# Substitutions in a minibinder against an Actinomadura membrane protein

The target was the TIGR04222 domain-containing membrane protein from Actinomadura, possibly a single domain of it.

Target sequence: MDEFDHYTTAILCGGPTRVAQVAVLLLRDRHRIRIFRGTHRVEVLRRDGDADPVQAAVLDEIPGAGRPLGQVIAAVAASPEVDAIGEAMRETGLMRGRRRRRPTRQGRALRLQLAEEPVETPPELLALHGPAGLEDAWMREVLESADPEPVAFGRRRWRGHRDLEASGLSDRQYDGGLGGGSDF

Starting binder sequence: ASFIERLLARARTRSRRLRRRLNRIARRLRRRSSRRRIRRFYYYYNRFYFFERLLRFLRRLLRRRRA

This is the structural model for those sequences.
Amino acid sequence: MDEFDHYTTAILCGGPTRVAQVAVLLLRDRHRIRIFRGTHRVEVLRRDGDADPVQAAVLDEIPGAGRPLGQVIAAVAASPEVDAIGEAMRETGLMRGRRRRRPTRQGRALRLQLAEEPVETPPELLALHGPAGLEDAWMREVLESADPEPVAFGRRRWRGHRDLEASGLSDRQYDGGLGGGSDF
Amino acid sequence: ASFIERLLARARTRSRRLRRRLNRIARRLRRRSSRRRIRRFYYYYNRFYFFERLLRFLRRLLRRRRA
């Protein structure tokens, strides 16, 4: 199975976020990145080596000090590399729209066809069903749950966006994540 | 399987058009080209690359249905 086959299934079944999740799984399984379960921090283990364009985009989004997984996935989902996949799907008639791409009738027919075929590997399961389809409970939990919020001393009153800028200045964690929904 | 065959025909036509556009962009690309021109080239290169992989995927699906 060509690795790019997984991205076709992923964008059709779960959109750009799913494509990013598949690339993260592929890199983790190849020991190119490391994910810390408790914090969801992602670090690059090996930056050199072969990578498809989506995998390269994942590596480019992870600085040397690491980055929360949800932020990496969101940035890759919005990347030109993933947009190029979505545009190709639109041009073939499998998806429509430019900002929010949706399957066409033909795309939905293909999606049904793929769901009827036996799937054997974790990337296939993730692409088709999302994180809930993974047998690996560790990876399923990390991809399904929101990035943990930093623990902070004292809770500041909500003021919108200003209170979220203090990261990285000390060992002290800051008060973040004010009622936002979780998704990757 | 007939809808997959129609998809394959459409994808080939669009892949050829995209390859021609990519080649035109590449001819204008120089060692000192702007970052914007370089990003544009890689965007179309990735689209062409994915189109070729999509064609292979669809052909593989069609062969499985016939087996």
């Amino acid at each position: 199975m060509d690795e790019f086959d997984h991205y076709t299934t992923a964008i059709l079944c779960g959109g750009p976020t799913r494509v990013a999740q598949v690339a993260v799984l592929l890199l983790r399984d190849r020991h190119r990145i490391r994910i810390f379960r408790g914090t969801h921090r992602v670090e690059v283990l090996r930056r050199d080596g072969d990578a498809d364009p989506v995998q390269a985009a994942v590596l480019d989004e992870i600085p040397g000090a690491g980055r929360p997984l949800g932020q990496v996935i969101a940035a890759v989902a919005a990347s030109p590399e993933v947009d190029a996949i979505g545009e190709a799907m639109r041009e073939t008639g499998l998806m429509r729209g430019r900002r929010r791409r949706r399957p066409t009738r033909q795309g939905r027919a293909l999606r049904l066809q793929l769901a009827e075929e036996p799937v054997e590997t974790p990337p296939e399961l993730l692409a088709l069903h999302g994180p809930a389809g993974l047998e690996d409970a560790w990876m399923r939990e990390v991809l399904e749950s929101a990035d943990p919020e930093p623990v902070a001393f004292g809770r500041r009153r909500w003021r919108g966006h200003r209170d979220l800028e203090a990261s990285g200045l000390s060992d002290r964690q800051y008060d973040g994540g004010l009622g936002g929904g979780s998704d990757f | 399987a007939s809808f997959i065959e129609r998809l394959l025909a459409r994808a080939r036509t669009r892949s050829r058009r995209l390859r021609r556009r990519l080649n035109r962009i590449a001819r204008r690309l120089r060692r000192r080209s702007s970052r914007r021109r370089i990003r544009r080239f890689y965007y179309y290169y990735n689209r062409f690359y994915f189109f070729e992989r999509l064609l292979r995927f669809l052909r593989r699906l069609l062969r499985r249905r016939r087996a």

All structures and binding effects described here were computed, and none was measured.

## Trial 1: R47H+L58M

In the binder's second helix, R47 lay against target A84 and E87 and formed a salt bridge with E91, while L58 grazed target L110. Replacing both was predicted to impair binding. H47 touched target A88 and hydrogen-bonded to E91, M58 remained peripheral, and binder F3 lost its contacts with target A109 and L110. Either substitution could have been responsible.

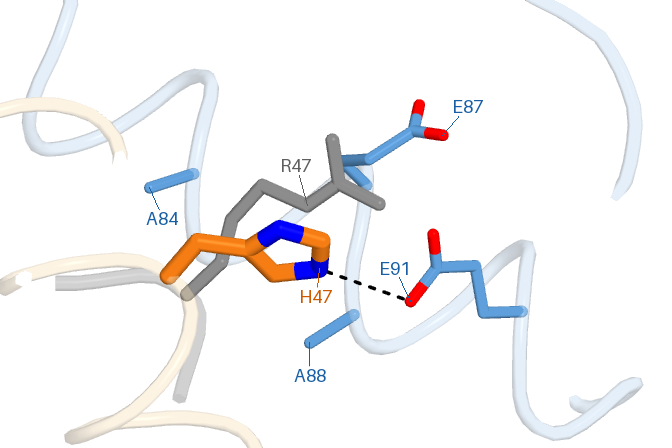
R47H is shown near target A84, E87, A88 and E91, with the old side chain gray, the new one orange and target residues blue. Here and below, any dashes link polar atoms that lie close in one sampled model; the text goes by what most predictions agree on, which may be fewer bonds.

## Trial 2: R56H

Binder R56, also in the second helix, formed a salt bridge with target D2. Histidine left predicted affinity essentially unchanged. H56 found no lasting partner, so that ion pair probably contributed little.

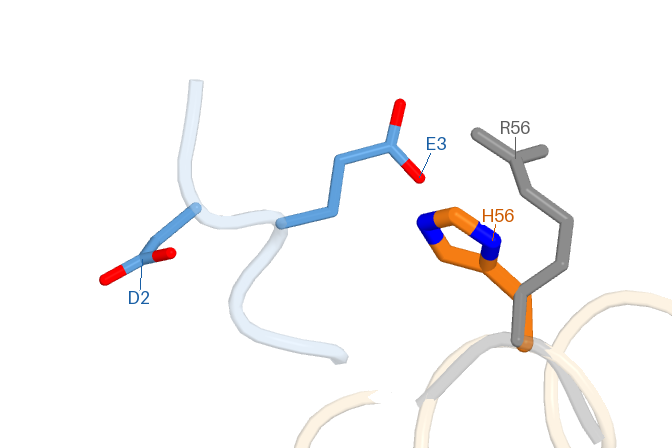
R56H is shown beside target D2 and E3.

## Trial 3: F3L+F57L

F3, in the binder's first helix, rested on target A109 and L110, and F57, in the second, on target D5, T8 and L114. The double substitution was predicted to improve binding and became the parent sequence.

L3 met target Q106 and A109, while L57 kept the phenylalanine's partners. Binder I4 now reached target Q113, binder R53 paired with target D5, and binder F50 exchanged target F4 for Y7. Smaller hydrophobic side chains may have let the helices settle better, although neither substitution was tested alone.

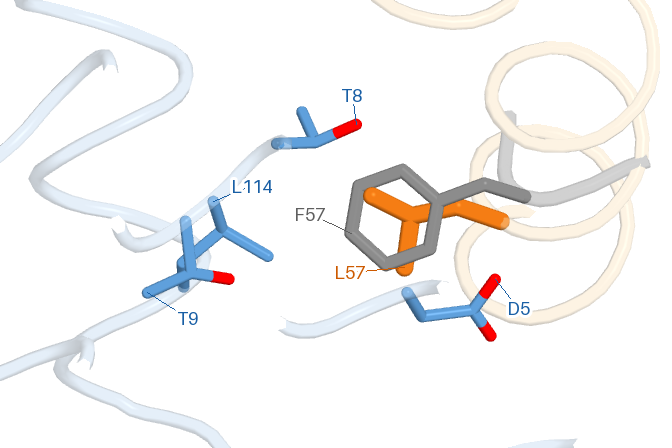
F57L is shown with target D5, T8, T9 and L114.

## Trial 4: F50V

Binder F50, in the second helix, sat among target Y7, P53, V54 and I85. With valine there, predicted affinity fell. V50 touched target F4, I85 and A88 but missed Y7, P53 and V54, suggesting that it was too short to span this hydrophobic patch.

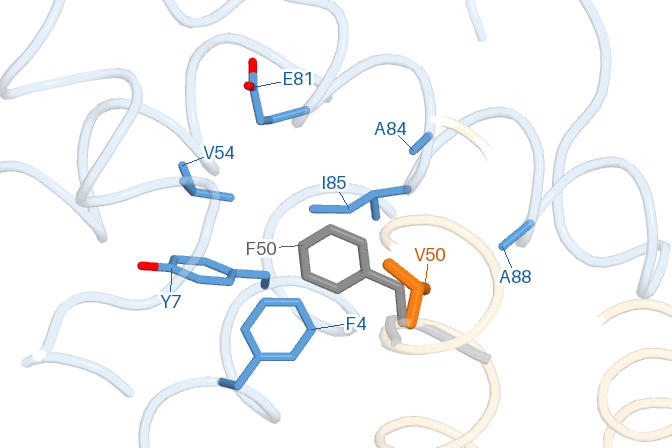
F50V is shown with target F4, Y7, V54, E81, A84, I85 and A88.

## Trial 5: L3S+L61N

Binder L3 contacted target Q106 and A109, and L61, late in the second helix, contacted target L114 and E117. Making both polar was computed to be strongly unfavorable. The binder could no longer be placed reliably, so its new contacts were unknown. Loss of hydrophobic burial was a plausible cause, at either position or both.

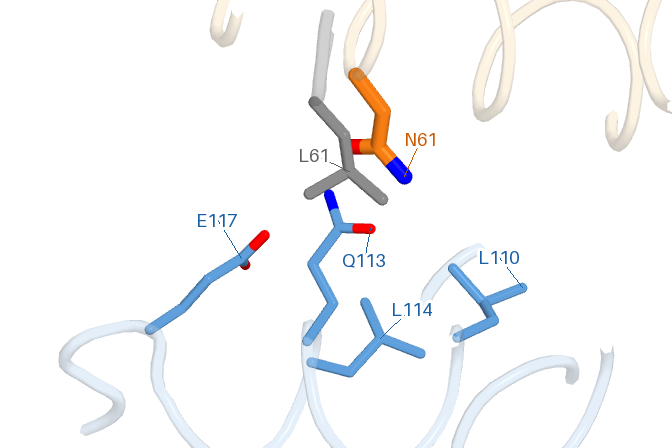
L61N is shown with target L110, Q113, L114 and E117.

## Trial 6: L58I

Binder L58 only brushed target L110. The predicted effect of its isomer, isoleucine, was strongly negative. I58 made no persistent target contact, and the links from binder R53 to target D5 and binder R65 to target Q113 disappeared. These changes hardly explained so large a penalty; branching next to the backbone may have disturbed the binder's own helix packing.

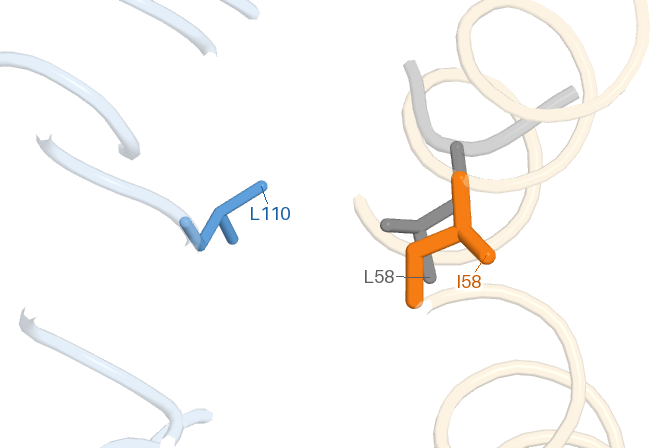
L58I is shown beside target L110.

## Trial 7: R56T

In the parent sequence, binder R56 had only a glancing contact with target M1. Threonine was computed to be neutral. T56 did not engage the target, and the salt bridge from binder R53 to target D5 lapsed. As with histidine, position 56 appeared to matter little.

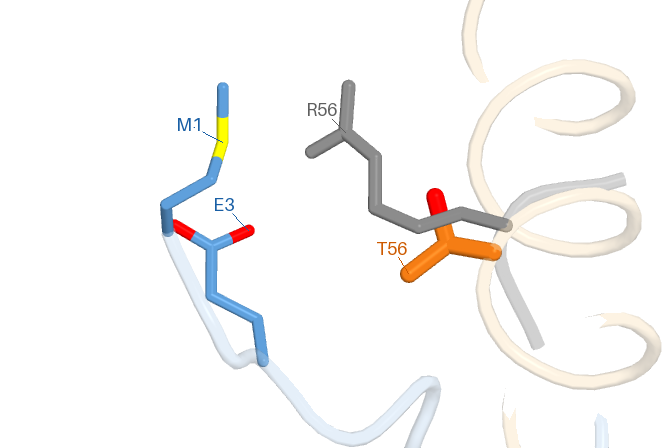
R56T is shown near target M1 and E3.

## Trial 8: R53N

Binder R53, in the second helix, supplied that salt bridge to target D5. Predicted affinity held steady with asparagine. N53 still lay against D5 without the charge, which suggested that this ion pair was also dispensable.

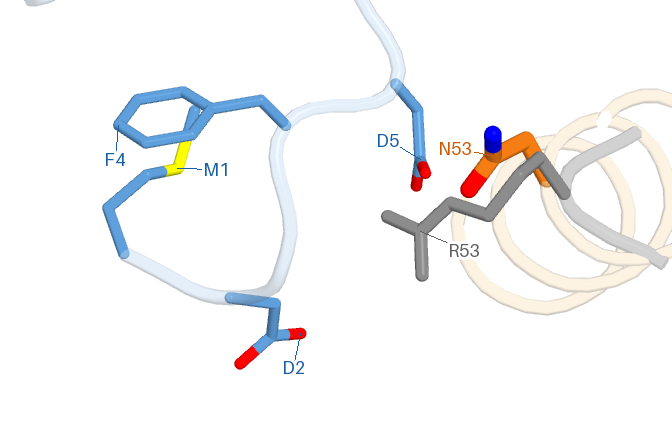
R53N is shown with target M1, D2, F4 and D5.

## Trial 9: Y43R

Binder Y43, in the second helix, hydrogen-bonded to target D83 and rested against D83 and A84. Arginine had no appreciable predicted effect. R43 formed no stable contact despite the nearby acidic residues, so the tyrosine's interactions seemed to add little.

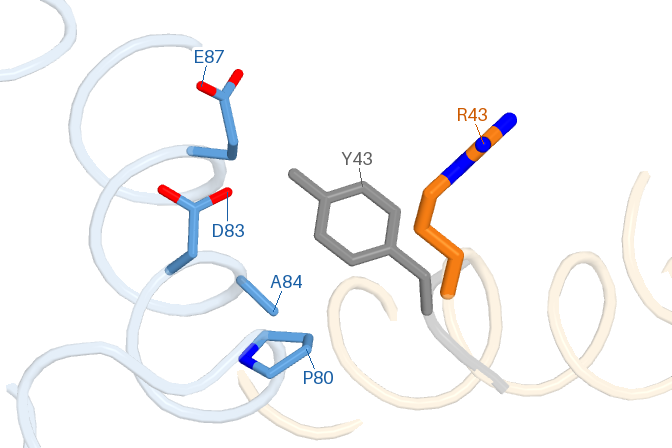
Y43R is shown with target P80, D83, A84 and E87.

## Trial 10: L54N+L57H

Along the binder's second helix, L54 covered target T92 and L94, and L57 covered target D5, T8 and L114. Together, the substitutions were predicted to impair binding. N54 hydrogen-bonded to target T8 and T92 but lost L94, while H57 merely skimmed L114. Binder R10 also let go of target T92. The new hydrogen bonds probably could not repay the lost nonpolar packing, though the cost could not be assigned to either position.

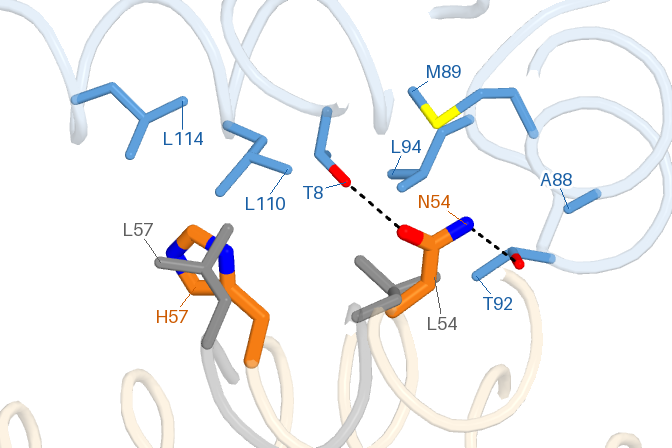
L54N and L57H are shown with target T8, A88, M89, T92, L94, L110 and L114.

## Trial 11: F51E

Binder F51, in the second helix, lay on target A88. Glutamate was computed to be unfavorable. E51 gained a hydrogen bond to target T92 but gave up the A88 contact. It likely cost energy to put a carboxylate on a nonpolar surface, especially near the target's acidic E91.

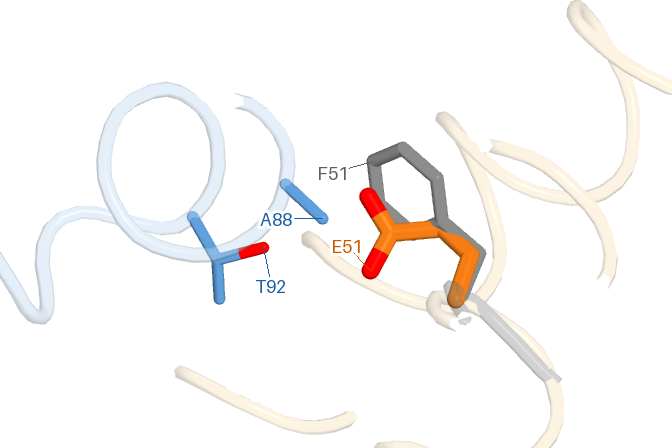
F51E is shown with target A88 and T92, with the old binder superimposed on the new pose.

## Trial 12: I4F+F51E

This trial changed binder I4, which touched target Q113 from the first helix, along with F51, which rested on target A88. Predicted affinity fell relative to the parent sequence. Binder F4 reached target L110 as well as Q113, while E51 scarcely met A88. Since F51E alone was already unfavorable, the larger ring at position 4 evidently did not make up for it.

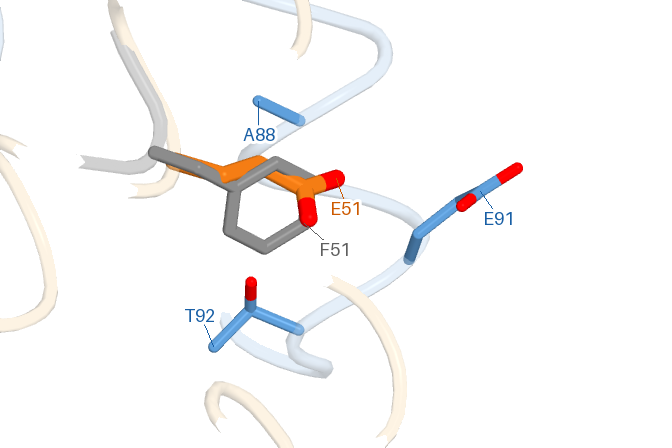
F51E is shown with target A88, E91 and T92.

## Trial 13: R14L

Binder R14, in the first helix, made only marginal contact with target E91. Leucine left predicted binding about where it was. L14 settled against target E91 and T92, while hydrogen bonds from binder R10 to target Q106 and binder R65 to target Q113 were lost. The gains and losses may have cancelled, or all been small.

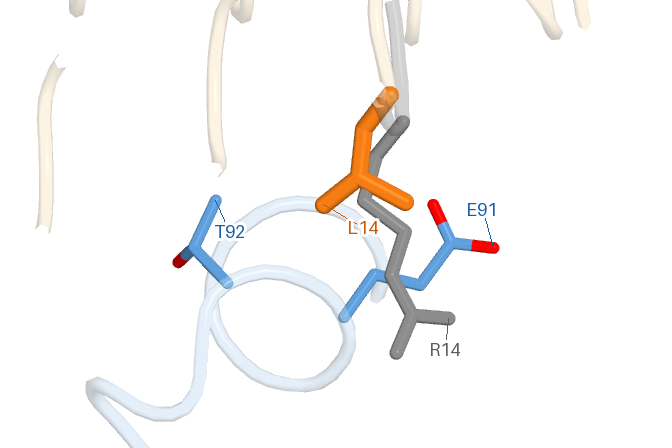
R14L is shown beside target E91 and T92.

## Trial 14: F50M

Methionine replaced the binder's F50 ring, which contacted target Y7, P53, V54 and I85. The predicted effect was negative. M50 retained Y7 and I85 but lost P53 and V54. A flexible chain apparently could not cover the patch as a broad, flat ring did.

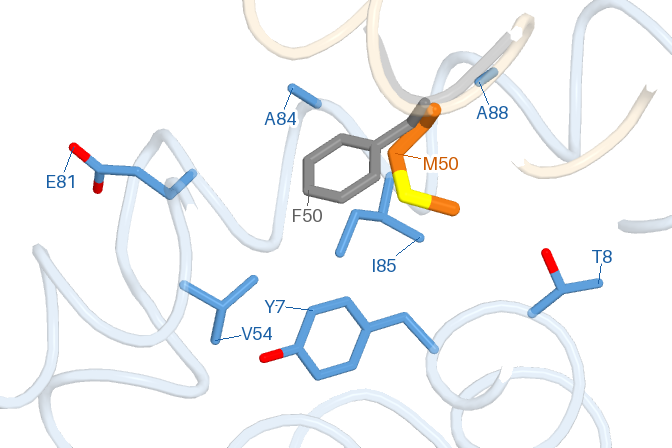
F50M is shown with target Y7, T8, V54, E81, A84, I85 and A88.

## Trial 15: F50I

Isoleucine was then tried in place of binder F50, against the same target patch. It was predicted to impair binding severely. I50 touched target I85 and A88 but, like valine, missed Y7, P53 and V54. All the aliphatic replacements pointed to a need for the ring's reach, although the contacts did not show why isoleucine fared worse than valine.

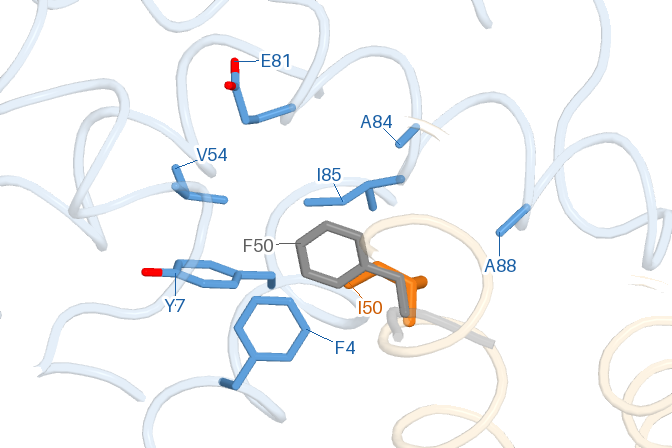
F50I is shown with target F4, Y7, V54, E81, A84, I85 and A88.

## Trial 16: L3T+L57P

Binder L3 lay against target Q106 and A109, and binder L57 against target D5, T8 and L114. With threonine and proline in their places, predicted affinity fell sharply. No dependable binding arrangement emerged. Proline lacks the backbone NH that a helix needs and may have distorted the second helix, but the polar residue at position 3 could also have contributed.

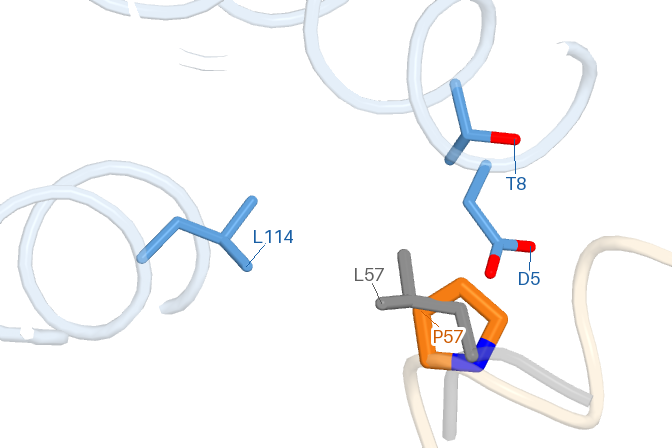
L57P is shown with target D5, T8 and L114.

## Trial 17: R47V

Binder R47 still ran across target A84 and E87 to its salt bridge with E91. Valine was computed to be strongly favorable, and this variant became the parent sequence.

V47 sat on target A84, E87 and A88. In the first helix, binder R14 took over the salt bridge with target E91, binder L18 also met E91, and binder L7 reached target Q106. Some contacts were lost, including that between binder F50 and target Y7. A compact nonpolar side chain probably suited the alanine-rich surface and left E91 free for the first helix. Histidine in the first trial had also reached A88, but it was polar, still engaged E91 and came with L58M.

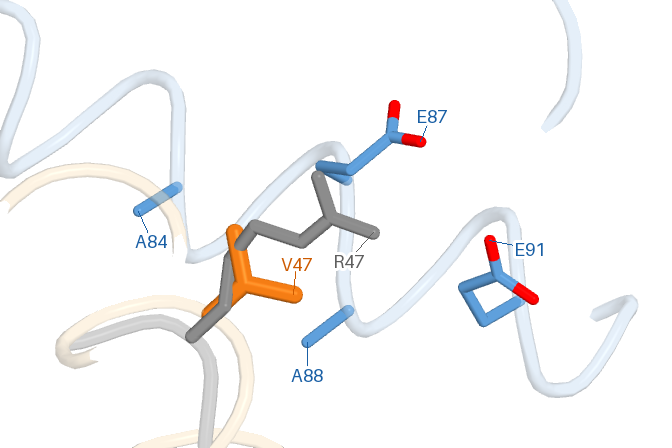
R47V is shown with target A84, E87, A88 and E91.

## The final design

The best design carried F3L+R47V+F57L. Its predicted binding was much better than that of the starting binder, and its interface was modelled with confidence.

Final binder sequence: ASLIERLLARARTRSRRLRRRLNRIARRLRRRSSRRRIRRFYYYYNVFYFFERLLRLLRRLLRRRRA

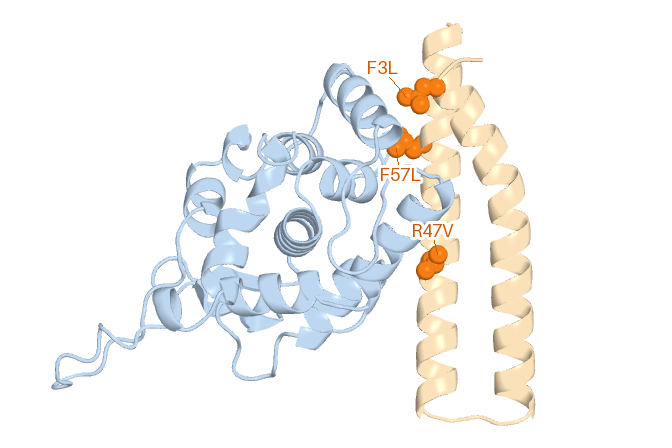
The whole final complex is shown with the target pale blue, the binder pale orange and the side chains that differ from the start as orange spheres.

## What this target wants from a binder

The predictions favored a hydrophobic face on the binder's second helix, with side chains sized to the target surface. Position 47 did best with a small valine against target A84 and A88. Position 50 preferred phenylalanine, near target P53 and I85, over every aliphatic residue tried. Phenylalanine at 51 outperformed glutamate, and leucine at 58 far outperformed isoleucine despite its modest contact with target L110.

The predictions also favored leucines at binder positions 3, 54, 57 and 61, though that evidence came only from paired substitutions. In the final model, L3 faced target Q106 and A109, L54 faced M89, T92 and L94, L57 faced D5 and T8, and L61 faced E117.

Polar contacts completed the modelled interface: binder R10 bonded to the backbone of target E91 and T92, binder R14 paired with target E91, and binder R64 with target E117. Binder positions 14, 43, 53 and 56 tolerated the substitutions tried before R47V, so a salt bridge or hydrogen bond was not in itself a reason to keep a residue. The predictions argued against polar or acidic residues on the hydrophobic face, proline within the second helix, and isoleucine at position 50 or 58.